Scientist: An arginine stands out on one helix of the target, ringed by acidic side chains from the binder. The target is an HPF/RaiA family ribosome-associated protein from Aromatoleum sp., and the minibinder has 72 residues.

Target: MQLPLQIVFHGLDPSEAIEARIRAKVEKLETFHHGIMSCRVTVEQQRGHRNHDHRFNVRVDLHIPGHELAVNRNHDADVYVALRDAFNAAGRLLEDEVRQQRGAVKAHELPQHGRIARLDVDGGHGYIETPTGEEVYFSRENVIEPPFENIEVGAEVQFLLEPGKNTLLARRVTVGKHEFGA

Starting binder: MKEVIERLERLKDRLDKIEEAVDREIYRLNGVEGDPLKLPKPVYEKQFKIADAFDDVADAIDKIIDLLEELQ

Predicted starting complex, target first:
């Protein structure tokens, strides 16, 4: 797992079982959503005033290109139900965001341009910021030149948008100066 | 196509309820009703594999929904 993940416990001791489950859920999200930059999961346990139930709350905070997403889910007795429900909701939010971003994409044959905004060298991916402020994901496989390891933050790039993906993806990324007006 | 997609979403909700019933049986058989955190490691590892299988079914339903939405 290459995704930065922070797990926080409030009102209960850290649990190997809960951590193992969270890591599995995050790994699964990564397989479906390549643009997640970081994840924070907060597990909270509090007692209800009226009864002996131990309410669990699970919050999932996700940082994706151009957005931060958060979900909360509760269960009165079972933290694993709250975890499942929170990660299912997070998955739906991610898909909704990608669908909205895809709706803004035009003809995919036209070269686009932007500037490298962020790089995760160890994770083998990065993000391009367009002149309109959108962030577009790319991975090592999408780079034509130079080799991914030689790319620097702030470099100007050209690329093509990949149609029909859950995340805005750049393909055929080439580092080089972009000339307007001609 | 909206009504078909809504039925598929309801099917996922029903799967979630069945999974919860399985979890309750696991807690009962292991004597940990009301405190799932007391499950022994070999048991919760099996529980998680079962939950993963439920997730795989839900993912397949989501794939169907995605394809139906593309026809819109």
């Amino acid at each position: 797992m290459q995704l930065p993940l922070q797990i926080v416990f409030h009102g209960l001791d850290p649990s190997e079982a809960i951590e193992a489950r969270i890591r599995a859920k995050v790994e699964k999200l990564e397989t479906f959503h390549h643009g997640i930059m970081s994840c924070r999961v907060t597990v909270e346990q509090q007692r209800g005033h009226r009864n002996h139930d131990h309410r669990f709350n699970v919050r999932v905070d996700l940082h994706i290109p151009g957005h931060e997403l958060a979900v909360n889910r509760n269960h009165d007795a079972d933290v694993y139900v709250a975890l499942r429900d929170a990660f299912n909701a997070a998955g739906r939010l991610l898909e909704d965001e990608v669908r909205q971003q895809r709706g803004a994409v035009k003809a995919h044959e036209l070269p686009q341009h932007g500037r490298i905004a962020r790089l995760d060298v160890d994770g083998g991916h990065g993000y391009i910021e367009t002149p309109t402020g959108e962030e577009v994901y790319f991975s090592r496989e999408n780079v034509i030149e130079p080799p991914f390891e030689n790319i620097e933050v702030g470099a100007e790039v050209q690329f093509l948008l990949e149609p029909g993906k859950n995340t805005l993806l750049a393909r055929r990324v080439t580092v080089g100066k972009h000339e307007f007006g001609a | 196509m909206k009504e078909v997609i809504e039925r598929l979403e309801r099917l996922k909700d029903r799967l979630d309820k069945i999974e919860e019933a399985v979890d309750r049986e696991i807690y009962r058989l292991n004597g940990v009703e009301g405190d799932p955190l007391k499950l022994p490691k070999p048991v919760y590892e099996k529980q998680f594999k079962i939950a993963d299988a439920f997730d795989d079914v839900a993912d397949a339903i989501d794939k169907i929904i995605d394809l139906l939405e593309e026809l819109q």

Colleague: That arginine is R84. Every structure and change in binding here comes from computation, not measurement. Each variant is compared with the reference, the best design so far.

Scientist: Take binder edits P36T and F48L. Loop residue P36 grazes target A77, while F48 in helix 2 rests against target A17, R21 and Y80. What happens to binding?

Colleague: It likely drops sharply, and no reliable pose emerges. Leucine may not fill the ring's space, but either edit could be responsible.

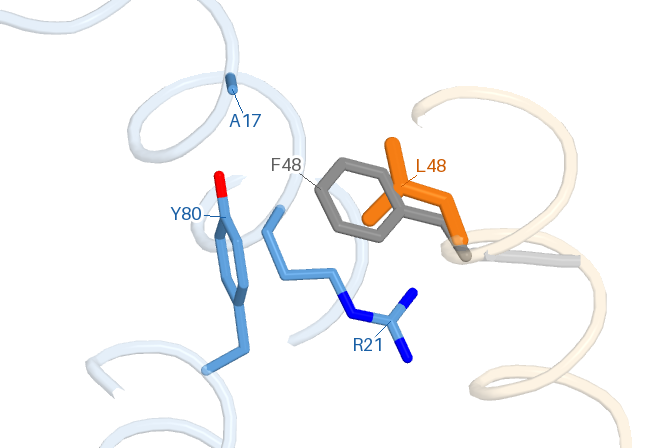
F48L laid onto the earlier design's pose, with the old side chain gray, the new one orange and target A17, R21 and Y80 blue. In every panel, a dashed line is a polar contact in that particular model; the text goes by what most predictions agree on, which may be fewer bonds.

Scientist: F48Q replaces the same ring, and E69L changes a helix 2 residue that brushes target R99. True or false: this variant would outperform the reference.

Colleague: False, it is predicted to underperform badly, with no dependable placement. Both variants lacking F48 suffer, which suggests the ring matters, though neither isolates it.

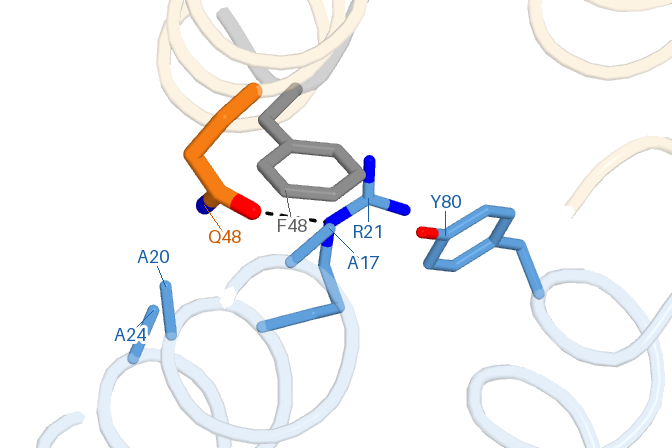
F48Q beside target A17, A20, R21, A24 and Y80.

Scientist: Give me the expected outcome of Y44L with D59S. In helix 2, Y44 lies against target A17, and D59 forms a salt bridge with target K28.

Colleague: Likely much impaired, and the pose is uncertain. Lost aromatic surface, a lost charge pair or both could explain it.

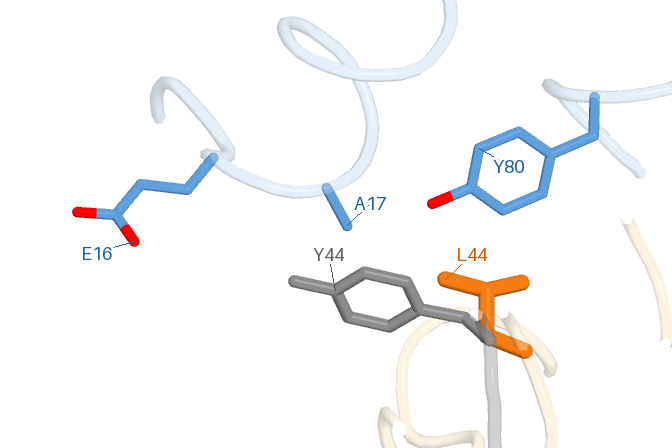
Y44L beside target E16, A17 and Y80.

Scientist: What happens with L37A and D66A? Loop residue L37 contacts target I18, and D66 in helix 2 just reaches target R99.

Colleague: Binding likely goes down. A37 still meets I18, A66 has no lasting contact, and binder P36 now settles against target Y80. Alanine may bury too little surface, though its effect isn't separated from D66A.

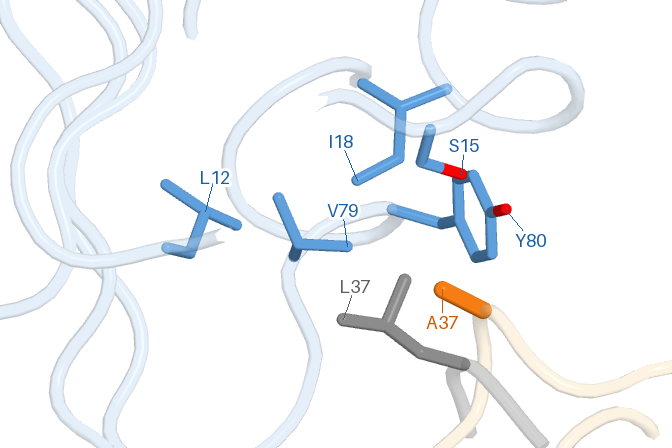
L37A among target L12, S15, I18, V79 and Y80.

Scientist: L37I alters that same contact with I18, and D56T changes a helix 2 residue with no steady target partner. True or false: the pair would beat the reference.

Colleague: False, predicted binding is far weaker. I37 keeps the I18 contact and T56 gains none, so the contacts don't explain it. Both new side chains branch near the backbone, which might strain the loop or helix.

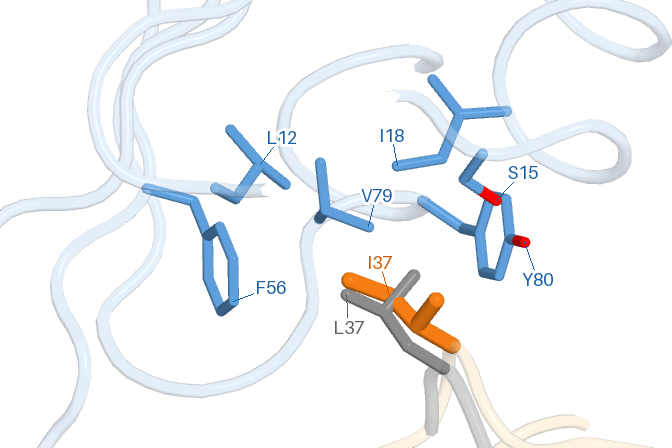
L37I among target L12, I18, F56, V79 and Y80.

Scientist: What is expected from Y44I with D59S, again replacing the partners of target A17 and K28?

Colleague: Likely severe impairment, without a trustworthy pose. Isoleucine, like leucine, may be a poor substitute for a flat ring, but D59S accompanies both.

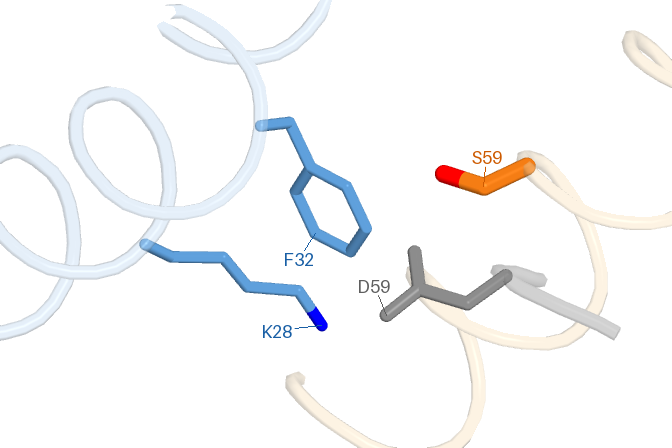
D59S beside target K28 and F32.

Scientist: What happens with P36M alone, at the loop proline that skims target A77?

Colleague: Binding likely goes up, and this becomes the reference. M36 lies across target D78, V79 and Y80. Its long, flexible, nonpolar side chain probably covers surface that proline reaches poorly.

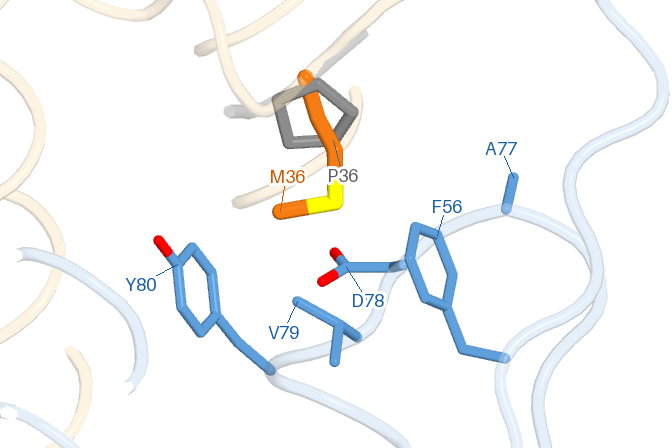
P36M among target F56, A77, D78, V79 and Y80.

Scientist: Now D16Y with A51M. D16 in helix 1 leans on target R84, with a backbone hydrogen bond to it, and A51 in helix 2 grazes target R21. True or false: this would outperform the reference.

Colleague: True, by prediction, and both edits carry forward. Y16 keeps those contacts and hydrogen-bonds to target N88, while M51 nestles against R21 and Y80. Added packing may help, as may removing an acid that starts out near target D85. Neither edit earns sole credit.

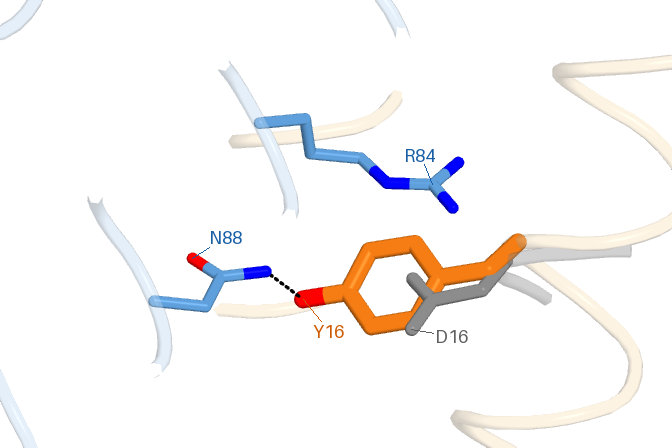
D16Y beside target R84 and N88.

Scientist: Report the expected outcome of Y44W, enlarging the ring on target A17.

Colleague: Likely comparable, so it isn't kept. W44 spans target E16, A17 and A20, and binder K41 presses against E16. However, binder Y16 loses its backbone bond to R84, and binder Q47 comes off Y80. The gains and losses may cancel.

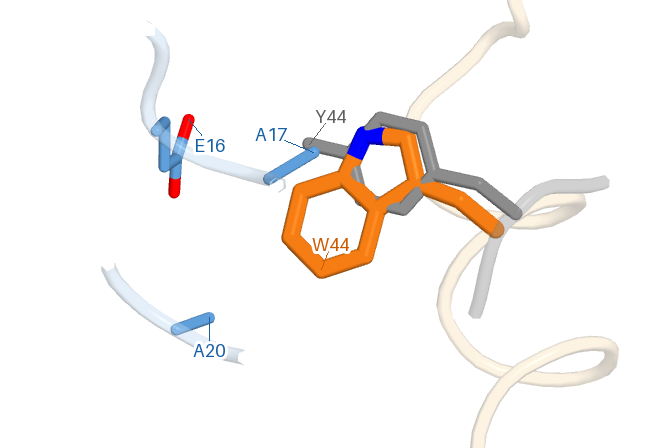
Y44W beside target E16, A17 and A20.

Scientist: What happens with E20K and Y44F? E20 in helix 1 sits against target V81 and pairs with R84, while Y44 meets target A17.

Colleague: Binding likely falls steeply, leaving no convincing pose. A positive lysine facing arginine is the natural suspect, although losing the tyrosine hydroxyl could contribute.

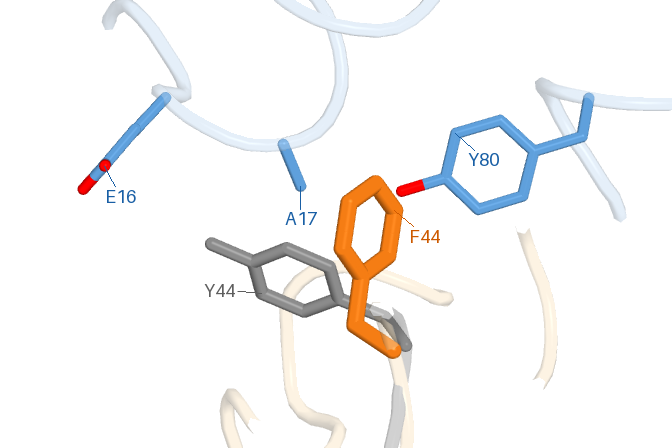
Y44F laid onto the earlier design's pose, beside target E16, A17 and Y80.

Scientist: True or false: D59Y, replacing the acid paired with target K28, would outperform the reference.

Colleague: False, they are predicted to tie, and D59 stays. Y59 rests on target F32, perhaps compensating for the salt bridge. That charge pair looks replaceable, at least when another contact takes over.

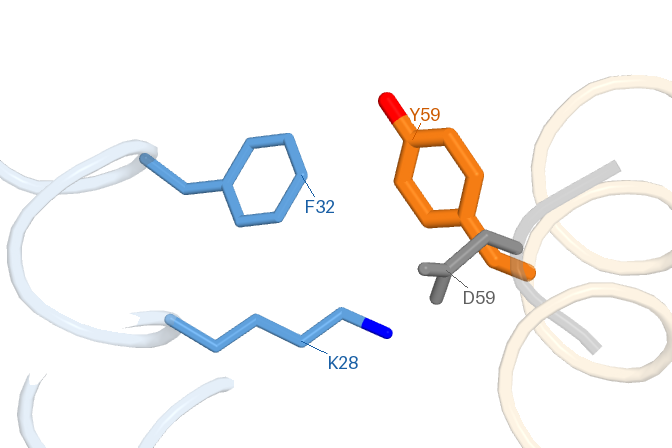
D59Y beside target K28 and F32.

Scientist: What is expected from E20L alone, at the glutamate contacting target V81 and R84?

Colleague: Likely a large loss. L20 only brushes target H75 and V81, and the salt bridge is gone. Binder Y16 also loses its backbone bond to R84, and binder Q47 its contact with Y80. Together with the lysine variant, this suggests position 20 needs its negative charge.

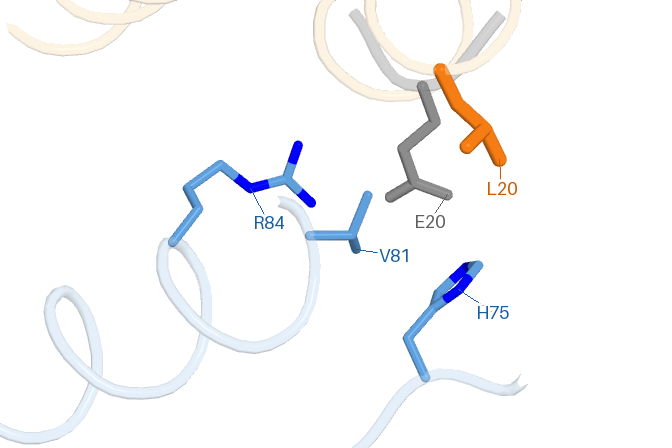
E20L beside target H75, V81 and R84.

Scientist: What happens when D23L is combined with Y44W? D23 in helix 1 sits against target D78, acid against acid, and Y44 contacts target A17.

Colleague: Binding likely rises, making this the reference. L23 lightly touches target D78 and V81, and W44 again covers E16, A17 and A20. Binder K41 gains packing against E16, while binder Q47 leaves Y80 and M51 leaves R21. Since Y44W alone ties, relief of charge repulsion by D23L is a plausible cause, though the edits may cooperate.

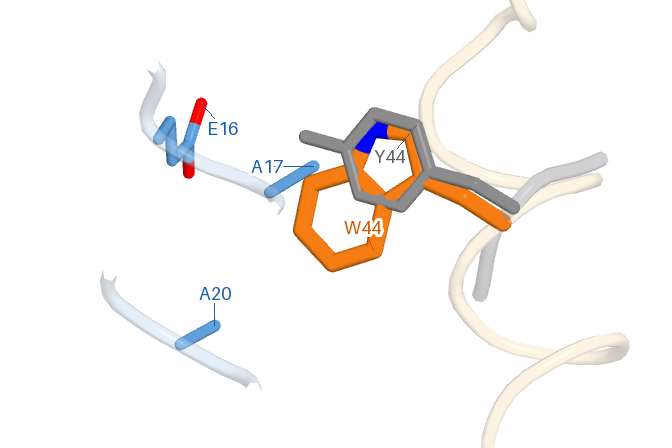
Y44W with target E16, A17 and A20.

Scientist: Binder Y16 now lies along target R84 and hydrogen-bonds to N88. True or false: Y16S would do better.

Colleague: False, the prediction is a tie, so Y16 stays. S16 has a backbone hydrogen bond to R84 instead. The ring seems dispensable, which hints that the earlier gain owes more to removing the aspartate or adding M51.

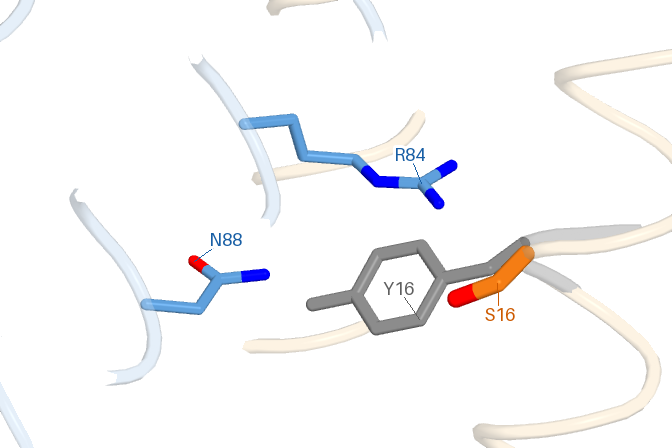
Y16S beside target R84 and N88.

Scientist: Give me the expected outcome of L23N, where leucine skims target D78 and V81.

Colleague: Likely comparable, and L23 stays. N23 hydrogen-bonds to D78, and binder Q47 returns to target Y80. Polar and nonpolar side chains fare alike, so what probably counts is avoiding negative charge here.

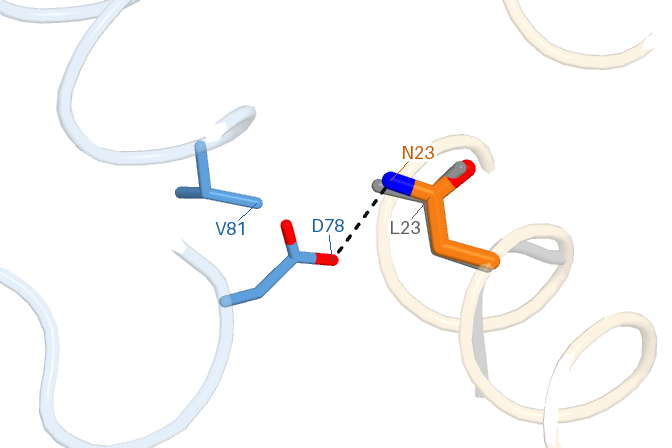
L23N beside target D78 and V81.

Scientist: What happens with D55E? D55 in helix 2 forms salt bridges with target R21 and K25.

Colleague: Binding likely stays put, and the reference stands. The longer E55 keeps K25 but trades R21 for target K28, pairing with it and lying against it. This basic patch seems to accept either acid.

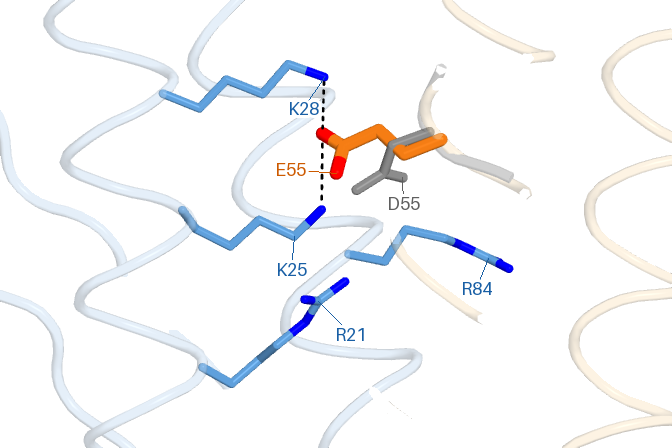
D55E among target R21, K25, K28 and R84.

Scientist: Which design is best overall?

Colleague: The one carrying D16Y, D23L, P36M, Y44W and A51M. It is predicted to bind far better than the start, with a confidently modelled interface.

Its sequence: MKEVIERLERLKDRLYKIEEAVLREIYRLNGVEGDMLKLPKPVWEKQFKIMDAFDDVADAIDKIIDLLEELQ

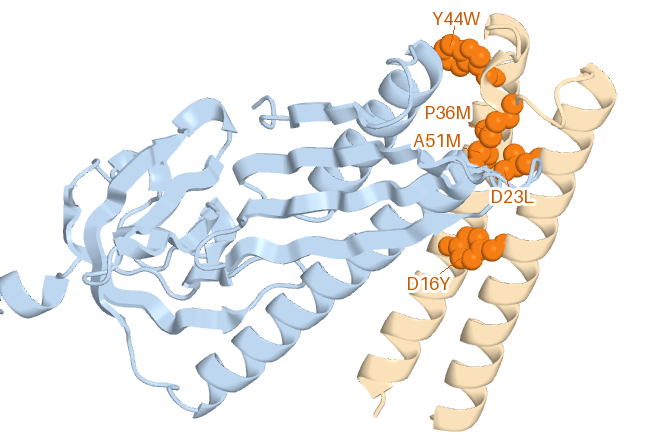
The whole final complex, with the target pale blue, the binder pale orange and side chains that differ from the start as orange spheres.

Scientist: So what does this target want from a binder?

Colleague: The predictions favor nonpolar packing around target Y80 and A17, flanked by acids facing basic residues. That means methionine at binder position 36 and, on evidence from paired edits, leucine at 37, phenylalanine at 48 and perhaps methionine at 51. Position 44 accepts tyrosine or tryptophan.

Among the binder's acids, E20 facing R84 has the strongest support. Position 55 takes either acid, and 59 can trade its salt bridge for aromatic packing. Binder E19, Y27, K41 and D52 meet target R84, D78, E16 and R21 respectively, but no edit tests them. Position 16 takes tyrosine or serine, and 23 leucine or asparagine.

The predictions argue against an acid beside target D78, a nonpolar or positive residue at binder position 20 and, more tentatively, giving up the rings at 44 and 48.